Side-chain mutations in a minibinder against a Planococcaceae effector binding domain protein

The target was the bacterial transcription activator effector binding domain-containing protein from Planococcaceae.

Target sequence: MPAHKSVTIRALVTRHTGIFQDYATIVPEKARSFMEKLQDTDYQAHVEVALFEPKSGIDHEEGHFYVGVLVSHQPPHPPAGMEYIEITRDYAFARGTTEEIGTLHEKLTNWMLDENLQFDLSGYIVEMYFPTETAEEVEIYLPVKTN

Starting minibinder sequence: MSRSGRSRFLPGDPIYLYYLQEIALLQRILKELEAAPDDEETRDKIEFVKEEIDYFREQRDAVLERFKEREKQ

This is the structural model for those sequences.
């Protein structure tokens, strides 16, 4: 069920830019490229993550995003071409199946409005993908303004 | 392998989320207007807000259709 809390996200990622309208093509491509590069390393990773700059208005057509994996601590030496990011922020979040992620986003957005939580355009939209024995699950995180 | 970053639905699509946020705010405004005293100005505002909601719903649905088309590729 939707919830609101302070979350620390630690990830090993690559950074990309693009026109938002192209994300359906480029985000999966960059995620695949990241995972292929990761296979050449000793890193063991279980949870894929994507972080997206929010669209802030009608005229904001291009942004940046990250693709990568969650890590439990800062690596001493990130693999070549990768970077470590650490974000601590208030988030509204919900968990569900990847097949219904659009409905999950809509539910969380409406829940935030009902709870008088304001979307923070200065934060990242975050999605985490969890393999389970029966299905792939996703957690979505929407940044929330404090006070 | 790297399948979770390519969900069948465009998760975290900034355009999709922008439309969702606009629809949610407009629905709140509509609810407040419908609770206000009924006069000509309020009826005009209600009609305008309903048209804006329809516009953003059409834009949201178009994003979903583009994603479905790419999944078939």
């Amino acid at each position: 069920m939707p919830a609101h809390k302070s979350v620390t996200i630690r990830a090993l990622v690559t950074r990309h830019t693009g026109i938002f309208q192209d994300y359906a093509t480029i985000v999966p491509e960059k995620a695949r490229s990241f995972m292929e590069k990761l296979q050449d390393t000793d890193y063991q990773a279980h949870v894929e993550v994507a972080l997206f700059e929010p669209k802030s208005g009608i005229d904001h057509e291009e942004g940046h995003f990250y693709v990568g994996v969650l890590v439990s601590h800062q690596p001493p030496h990130p693999p070549a071409g990768m970077e470590y990011i650490e974000i601590t922020r208030d988030y509204a979040f919900a968990r569900g199946t990847t097949e219904e992620i659009g409905t999950l986003h809509e539910k969380l957005t409406n829940w935030m409005l009902d709870e008088n939580l304001q979307f923070d355009l200065s934060g990242y939209i975050v999605e985490m993908y969890f393999p389970t024995e029966t299905a792939e699950e996703v957690e979505i995180y929407l940044p929330v303004k404090t006070n | 392998m790297s399948r979770s970053g390519r969900s069948r639905f465009l998760p975290g699509d900034p355009i999709y989320l922008y439309y969702l946020q606009e629809i949610a705010l407009l629905q709140r405004i509509l609810k407040e207007l419908e609770a206000a005293p009924d006069d000509e100005e309020t009826r005009d505002k209600i009609e305008f807000v309903k048209e804006e909601i329809d516009y953003f719903r059409e834009q949201r649905d178009a994003v979903l259709e583009r994603f479905k088309e790419r999944e078939k590729q």

All structures and outcomes described here were computed, and none was measured.

1. Mutation of the binder's leucine 25 to methionine was expected to leave affinity essentially unchanged. Neither side chain kept a stable contact with the target, which probably explained the tolerance at this first-helix position. The starting sequence remained the working design.

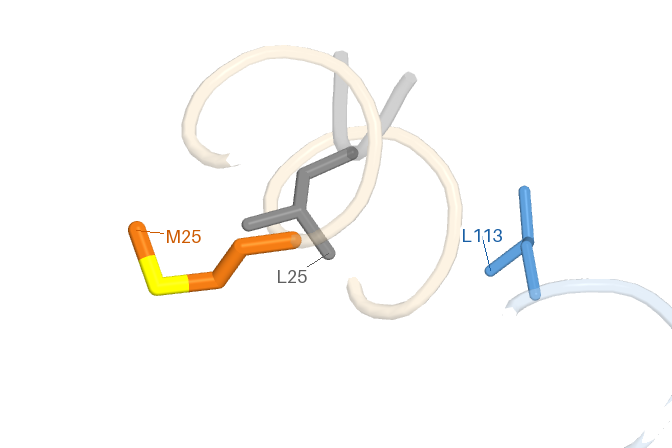
Leucine 25 to methionine near target Leu113, with the old side chain gray, the new one orange and the target blue. Each close-up shows one of several predicted models, with close polar atoms joined by dashes; the discussion ignores those that don't recur across predictions.

2. The variant changing leucine 20 to valine was expected to be a stronger binder and became the working design. From the first helix, leucine had rested against target His105 and Glu106, whereas valine met Glu106 and Thr109. Binder Pro11 gained packing and a backbone hydrogen bond with target His105, and binder Pro14 reached target Phe52. The shorter side chain may have let its neighbors settle closer.

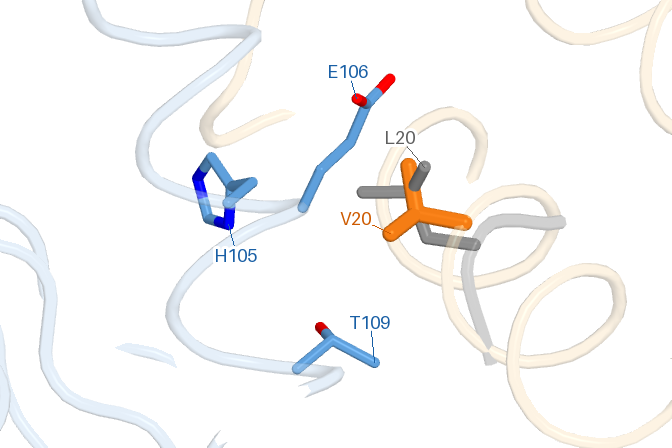
Leucine 20 to valine, with target His105, Glu106 and Thr109.

3. Changing glutamine 21 to serine together with alanine 24 to leucine was disfavored by the calculation, and neither was kept. In the first helix, serine retained glutamine's contact with target Phe119 but not Thr109. Leucine packed against target Met112 and Leu113, in a region alanine had only grazed. The binder shifted, however, losing contacts with target Phe52, Gly102 and Glu106, which may have outweighed the new hydrophobic packing.

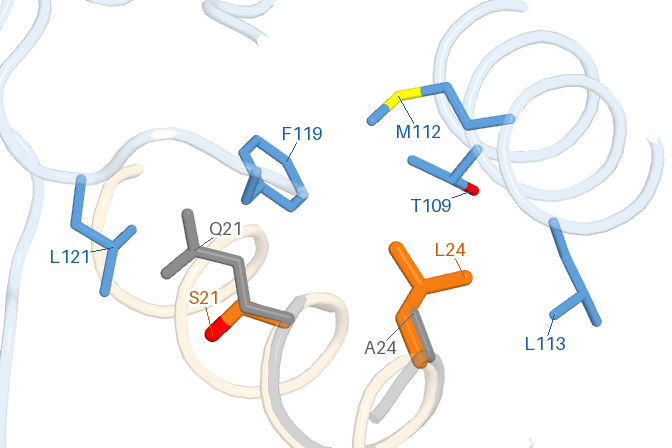
Alanine 24 to leucine and glutamine 21 to serine, with the old binder overlaid on the new pose beside target Thr109, Met112, Leu113 and Phe119.

4. The mutations phenylalanine 9 to isoleucine and tyrosine 16 to phenylalanine were together expected to enhance affinity, and both entered the working design. As the pose shifted, loop position 9 left target Val27 and Pro28 for a largely hydrophobic site formed by Ala31, Glu48, Ala50, Val67 and Tyr129. Binder Ser7 gained a hydrogen bond to target Glu48, while binder Pro11 released target Ile101 and His105. Helix position 16 stayed against target Gly102 and His105. The reseated loop offered a plausible explanation, although neither mutation was tested alone.

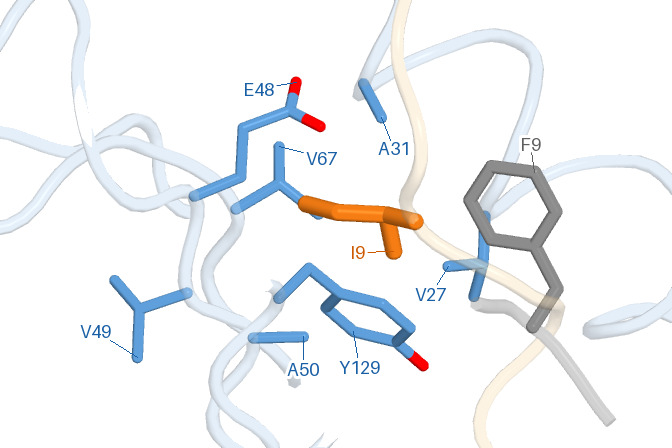
Phenylalanine 9 to isoleucine, with the old binder overlaid on the new pose among target Ala31, Glu48, Ala50, Val67 and Tyr129.

5. A variant combining arginine 60 to phenylalanine with arginine 66 to histidine was expected to be a much weaker binder and was discarded. Both positions lay in the second helix. Phenylalanine replaced a salt bridge to target Glu106 with packing on His105 and Glu106, and histidine lost arginine's hydrogen bond to the backbone of target Gln21. The binder also moved, drawing its Ile9 off target Ala50 and Val67. Either lost polar interaction could have contributed.

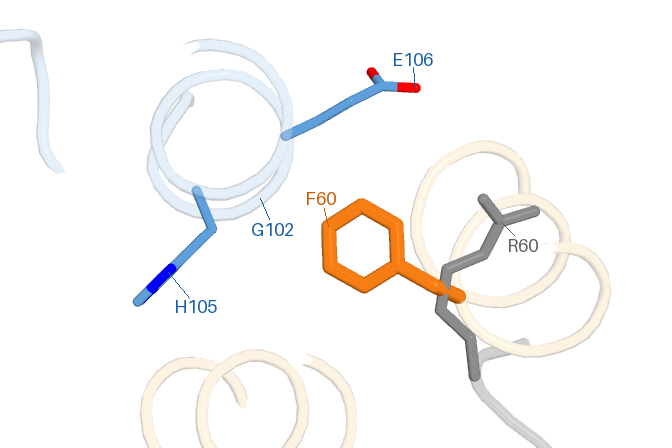
Arginine 60 to phenylalanine, with target Gly102, His105 and Glu106.

6. The calculation strongly disfavored isoleucine 15 to tyrosine, so the working design stood. Near the start of the first helix, isoleucine had touched target Gln21, and tyrosine added Phe20 and Lys55. Yet binder Pro14 lost target Phe52, binder Gln21 lost target Thr109, and binder Arg28 lost its hydrogen bond to target Asn110. The bulky ring appeared to disturb the seating of the helix.

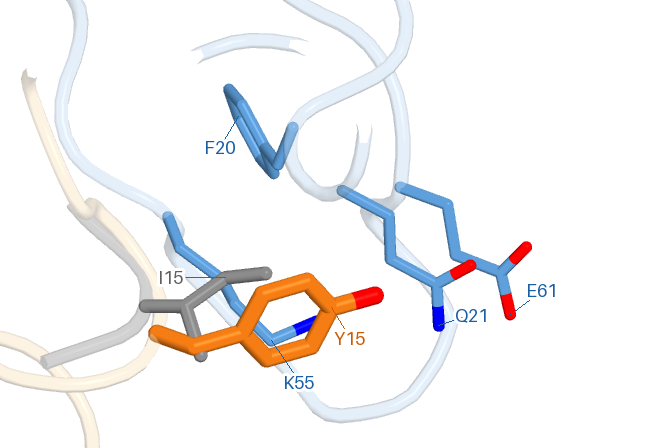
Isoleucine 15 to tyrosine, with target Phe20, Gln21 and Lys55.

7. Mutating leucine 17 to aspartate along with arginine 70 to leucine was expected to reduce affinity sharply, and the pair was dropped. In the first helix, Leu17 had occupied a hydrophobic patch of target Phe119, Ile125 and Leu142; in the second, Arg70 had leaned on target Ala24. Neither replacement held a contact, and binder Ile9 lost much of its packing as the pose changed. A carboxylate would be costly to bury in that patch, although its effect was not isolated.

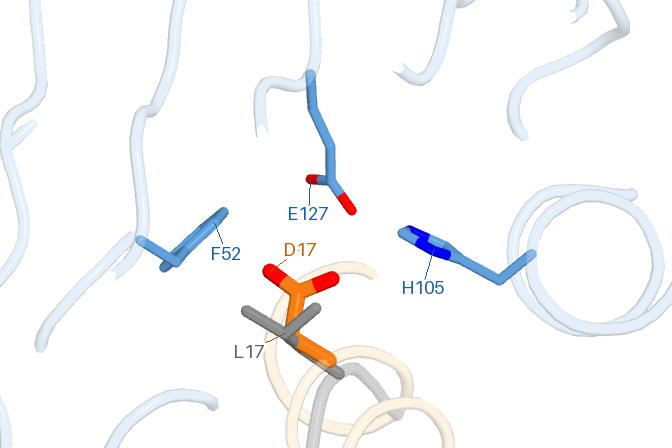
Leucine 17 to aspartate, with the old binder overlaid on the new pose near target Phe52, His105 and Glu127.

8. The single mutation arginine 60 to leucine gave what was expected to be a far weaker binder, and it was not retained. Leucine only brushed target Glu106 and could not replace the salt bridge. With no other mutation present, this suggested that the charge pair mattered, consistent with the earlier phenylalanine variant.

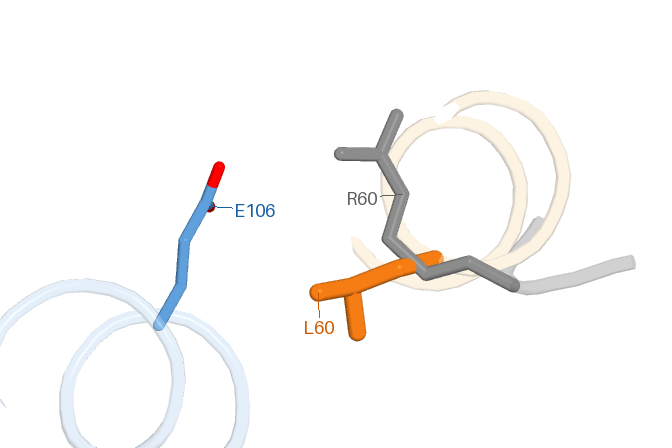
Arginine 60 to leucine, with target Glu106.

9. Proline 14 to glycine was heavily disfavored by the calculation and was set aside. At the head of the first helix, proline had nestled among target Phe20, Tyr23, Phe52 and Pro54. The variant could not be placed reliably on the target, so its contacts were uncertain. Glycine presumably sacrificed both the ring's fit against these aromatic residues and its restraint on the backbone.

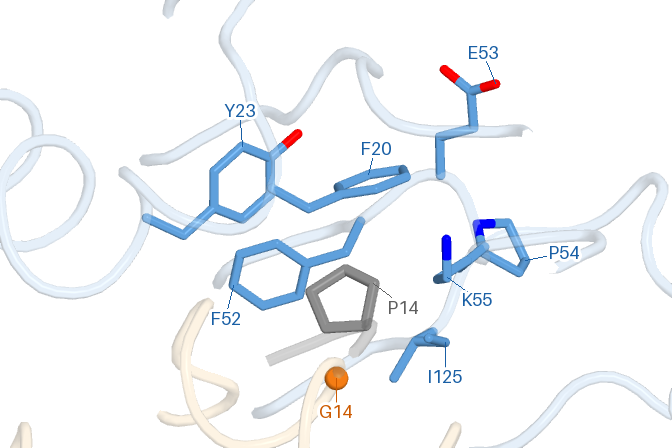
Proline 14 to glycine, with the variant overlaid on the earlier pose beside target Phe20, Tyr23, Phe52 and Pro54.

10. Changing leucine 17 to tyrosine was expected to reduce affinity greatly, and leucine was retained. Tyrosine still met target Phe119, Ile125 and Leu142, and added a hydrogen bond to His105. Although the second helix gained some packing, binder Phe16, Val20 and Gln21 lost target Gly102, Glu106 and Thr109, respectively. Taken with the aspartate variant, this suggested a site suited to a medium-sized nonpolar side chain.

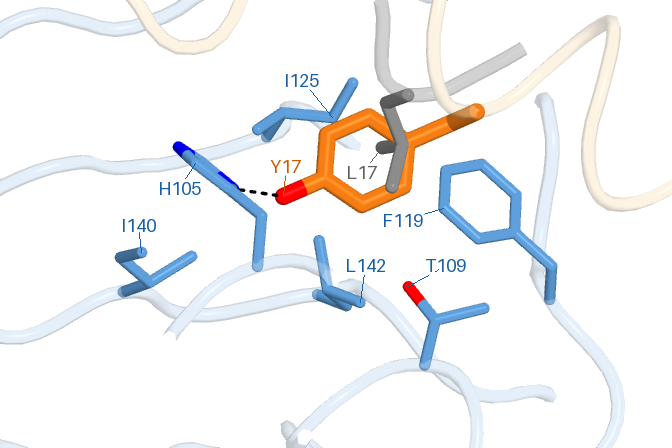
Leucine 17 to tyrosine, with target His105, Phe119, Ile125 and Leu142.

11. The variant carrying aspartate 13 to glycine and isoleucine 15 to aspartate was favored by the calculation and became the working design. Loop position 13 had no lasting target contact before or after, while position 15 moved from target Gln21 to Phe20. Binder Tyr18 gained target Ile58, and binder Arg66 and Phe67 packed against target Gln21 and Ala24, respectively. Glycine may have eased the turn into the helix, and aspartate generally suits a helix's amino-terminal end, but their contributions could not be separated.

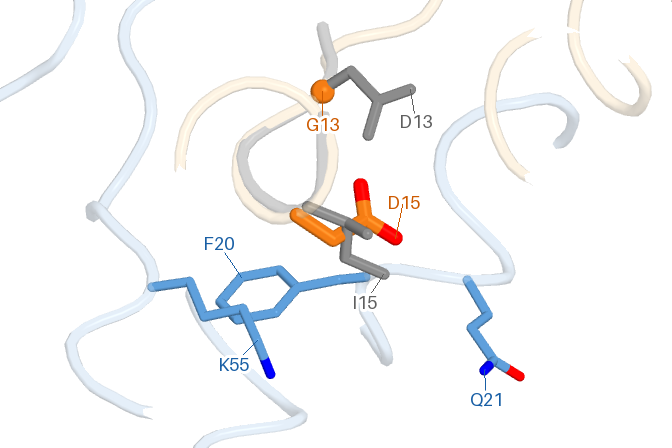
Isoleucine 15 to aspartate and aspartate 13 to glycine, with target Phe20, Gln21 and Lys55.

12. With glutamine 21 to threonine and arginine 70 to proline, the variant was expected to be a weaker binder and was not adopted. Threonine lost target Phe119 and scarcely reached Thr109. Proline removed a possible repulsion from target Arg32, but also gave up packing on target Ala24. Shorter reach at position 21, or proline's tendency to disrupt helices, could have been responsible.

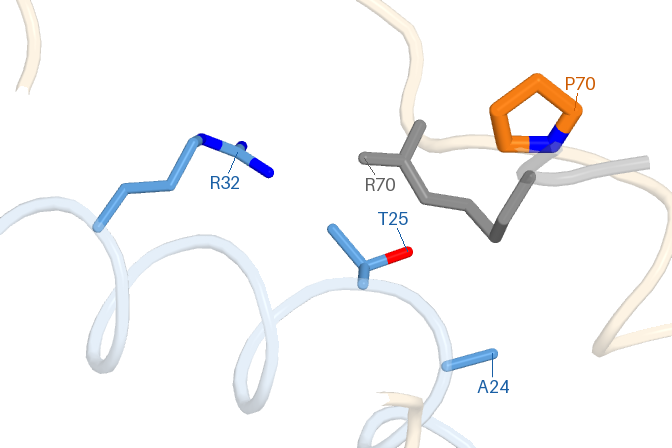
Arginine 70 to proline, with target Ala24, Thr25 and Arg32.

13. A large reduction in affinity was expected from arginine 3 to tyrosine combined with serine 7 to leucine, and neither loop mutation was kept. Tyrosine packed on target Pro131, whereas arginine had only skimmed Glu36 and Gln39. Leucine contacted target Ala31, Glu48 and Tyr129 but lacked serine's hydrogen bond to Glu48. In the altered pose, binder Arg8 lost its backbone hydrogen bond to that glutamate, and binder Ile9 lost target Ala31 and Glu48. Leucine may have competed with Ile9 for the same site.

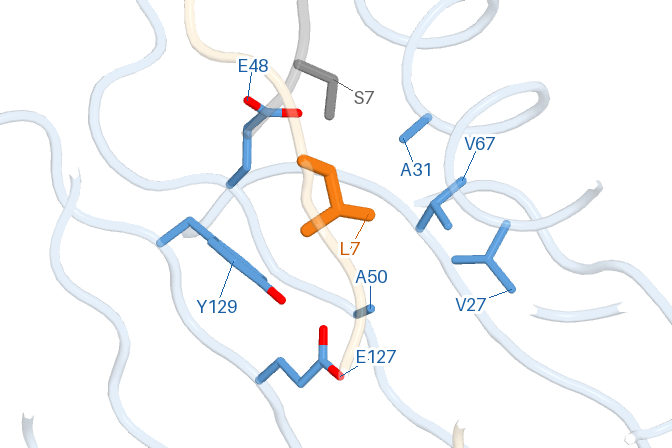
Serine 7 to leucine, with the old binder overlaid on the new pose near target Ala31, Glu48 and Tyr129.

14. The calculation was largely indifferent to arginine 6 to asparagine, and the working design kept arginine. That loop residue had made only glancing contact with target Met35 and Glu48. Asparagine packed against target Arg32 and Met35 and hydrogen-bonded to the Arg32 backbone. The contacts did not explain why these additions brought no predicted benefit.

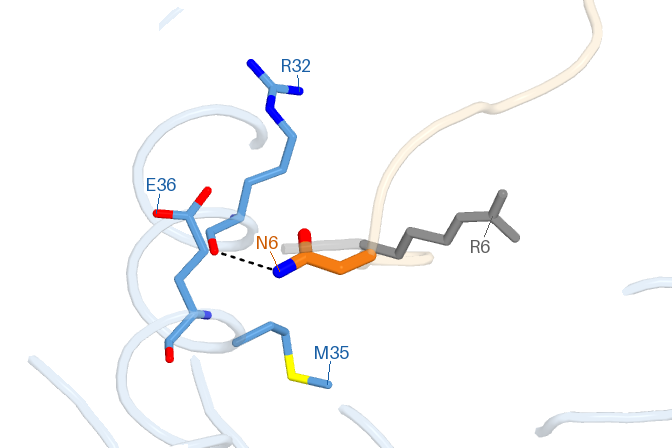
Arginine 6 to asparagine, with target Arg32, Met35 and Glu36.

15. Tyrosine 18 to aspartate, paired with arginine 70 to leucine, was strongly disfavored by the calculation and went no further. From the first helix, tyrosine had lain along target loop residues Lys55, Gly57 and Ile58, hydrogen-bonding to the Ile58 backbone. Aspartate kept only Lys55, and binder Gln21 lost its packing despite new contacts nearby. Because Leu70 preserved the contact with target Ala24, removal of the tyrosine seemed the likelier cause, though this was not tested separately.

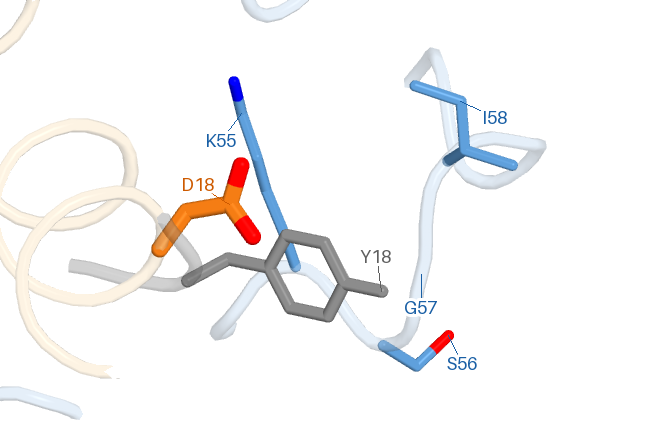
Tyrosine 18 to aspartate, with target Lys55, Ser56, Gly57 and Ile58.

16. The variant with serine 7 to threonine and glutamine 21 to asparagine was expected to be a considerably weaker binder and was not carried forward. Threonine packed on target Pro28, abandoning serine's contacts with Ala31, Arg32 and Glu48, while asparagine retained target Thr109 but not Phe119. Binder Arg8 and Ile9 also lost target Glu48, as they had with leucine at position 7. The loop may have had little room for anything larger than serine, although the shortened residue 21 could also have contributed.

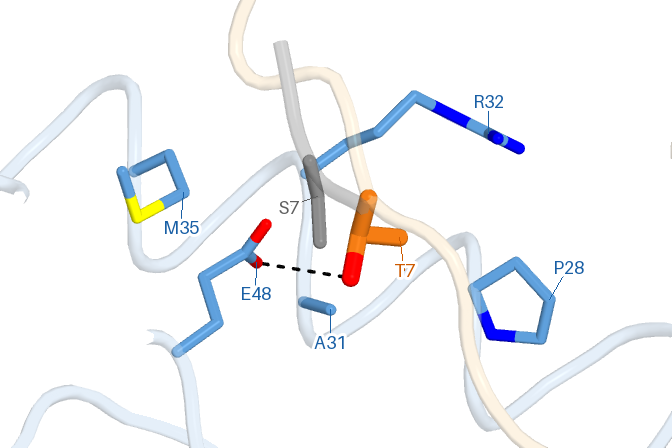
Serine 7 to threonine, with target Pro28, Ala31, Arg32 and Glu48.

The best design overall came from variant 11 and carried phenylalanine 9 to isoleucine, aspartate 13 to glycine, isoleucine 15 to aspartate, tyrosine 16 to phenylalanine and leucine 20 to valine. It had a confidently modelled interface and was expected to be a much stronger binder than the starting design.

Final sequence: MSRSGRSRILPGGPDFLYYVQEIALLQRILKELEAAPDDEETRDKIEFVKEEIDYFREQRDAVLERFKEREKQ

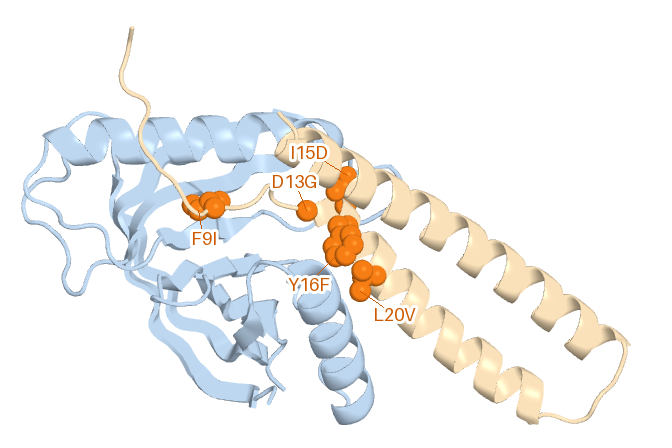
The final complex, with the target pale blue, the binder pale orange and the side chains that differ from the start as orange spheres.

In the binder's loop, the predictions favored a small hydrogen-bonding serine at position 7 beside target Glu48, and an aliphatic isoleucine at 9 against target Ala50, Val67 and Tyr129. Between them, binder Arg8 formed a salt bridge with target Glu136. Along the first helix, the predictions favored a rigid proline at 14 in the target's aromatic cluster, leucine at 17 on its hydrophobic patch and a compact valine at 20. With less certainty, since these positions changed only in pairs, they also favored tyrosine at 18 and a glutamine at 21 long enough to span target Thr109 and Phe119. Binder Arg60 supplied an apparently important positive charge opposite target Glu106, and binder Arg28 paired with target Asp114, although it was never varied.

The predictions argued against tyrosine at 15 or 17, glycine at 14 and hydrophobic replacements at 60, and more tentatively against aspartate at 17 or 18 and larger residues at 7. Extra contacts at a mutated position were generally not favored when they came at the expense of packing elsewhere.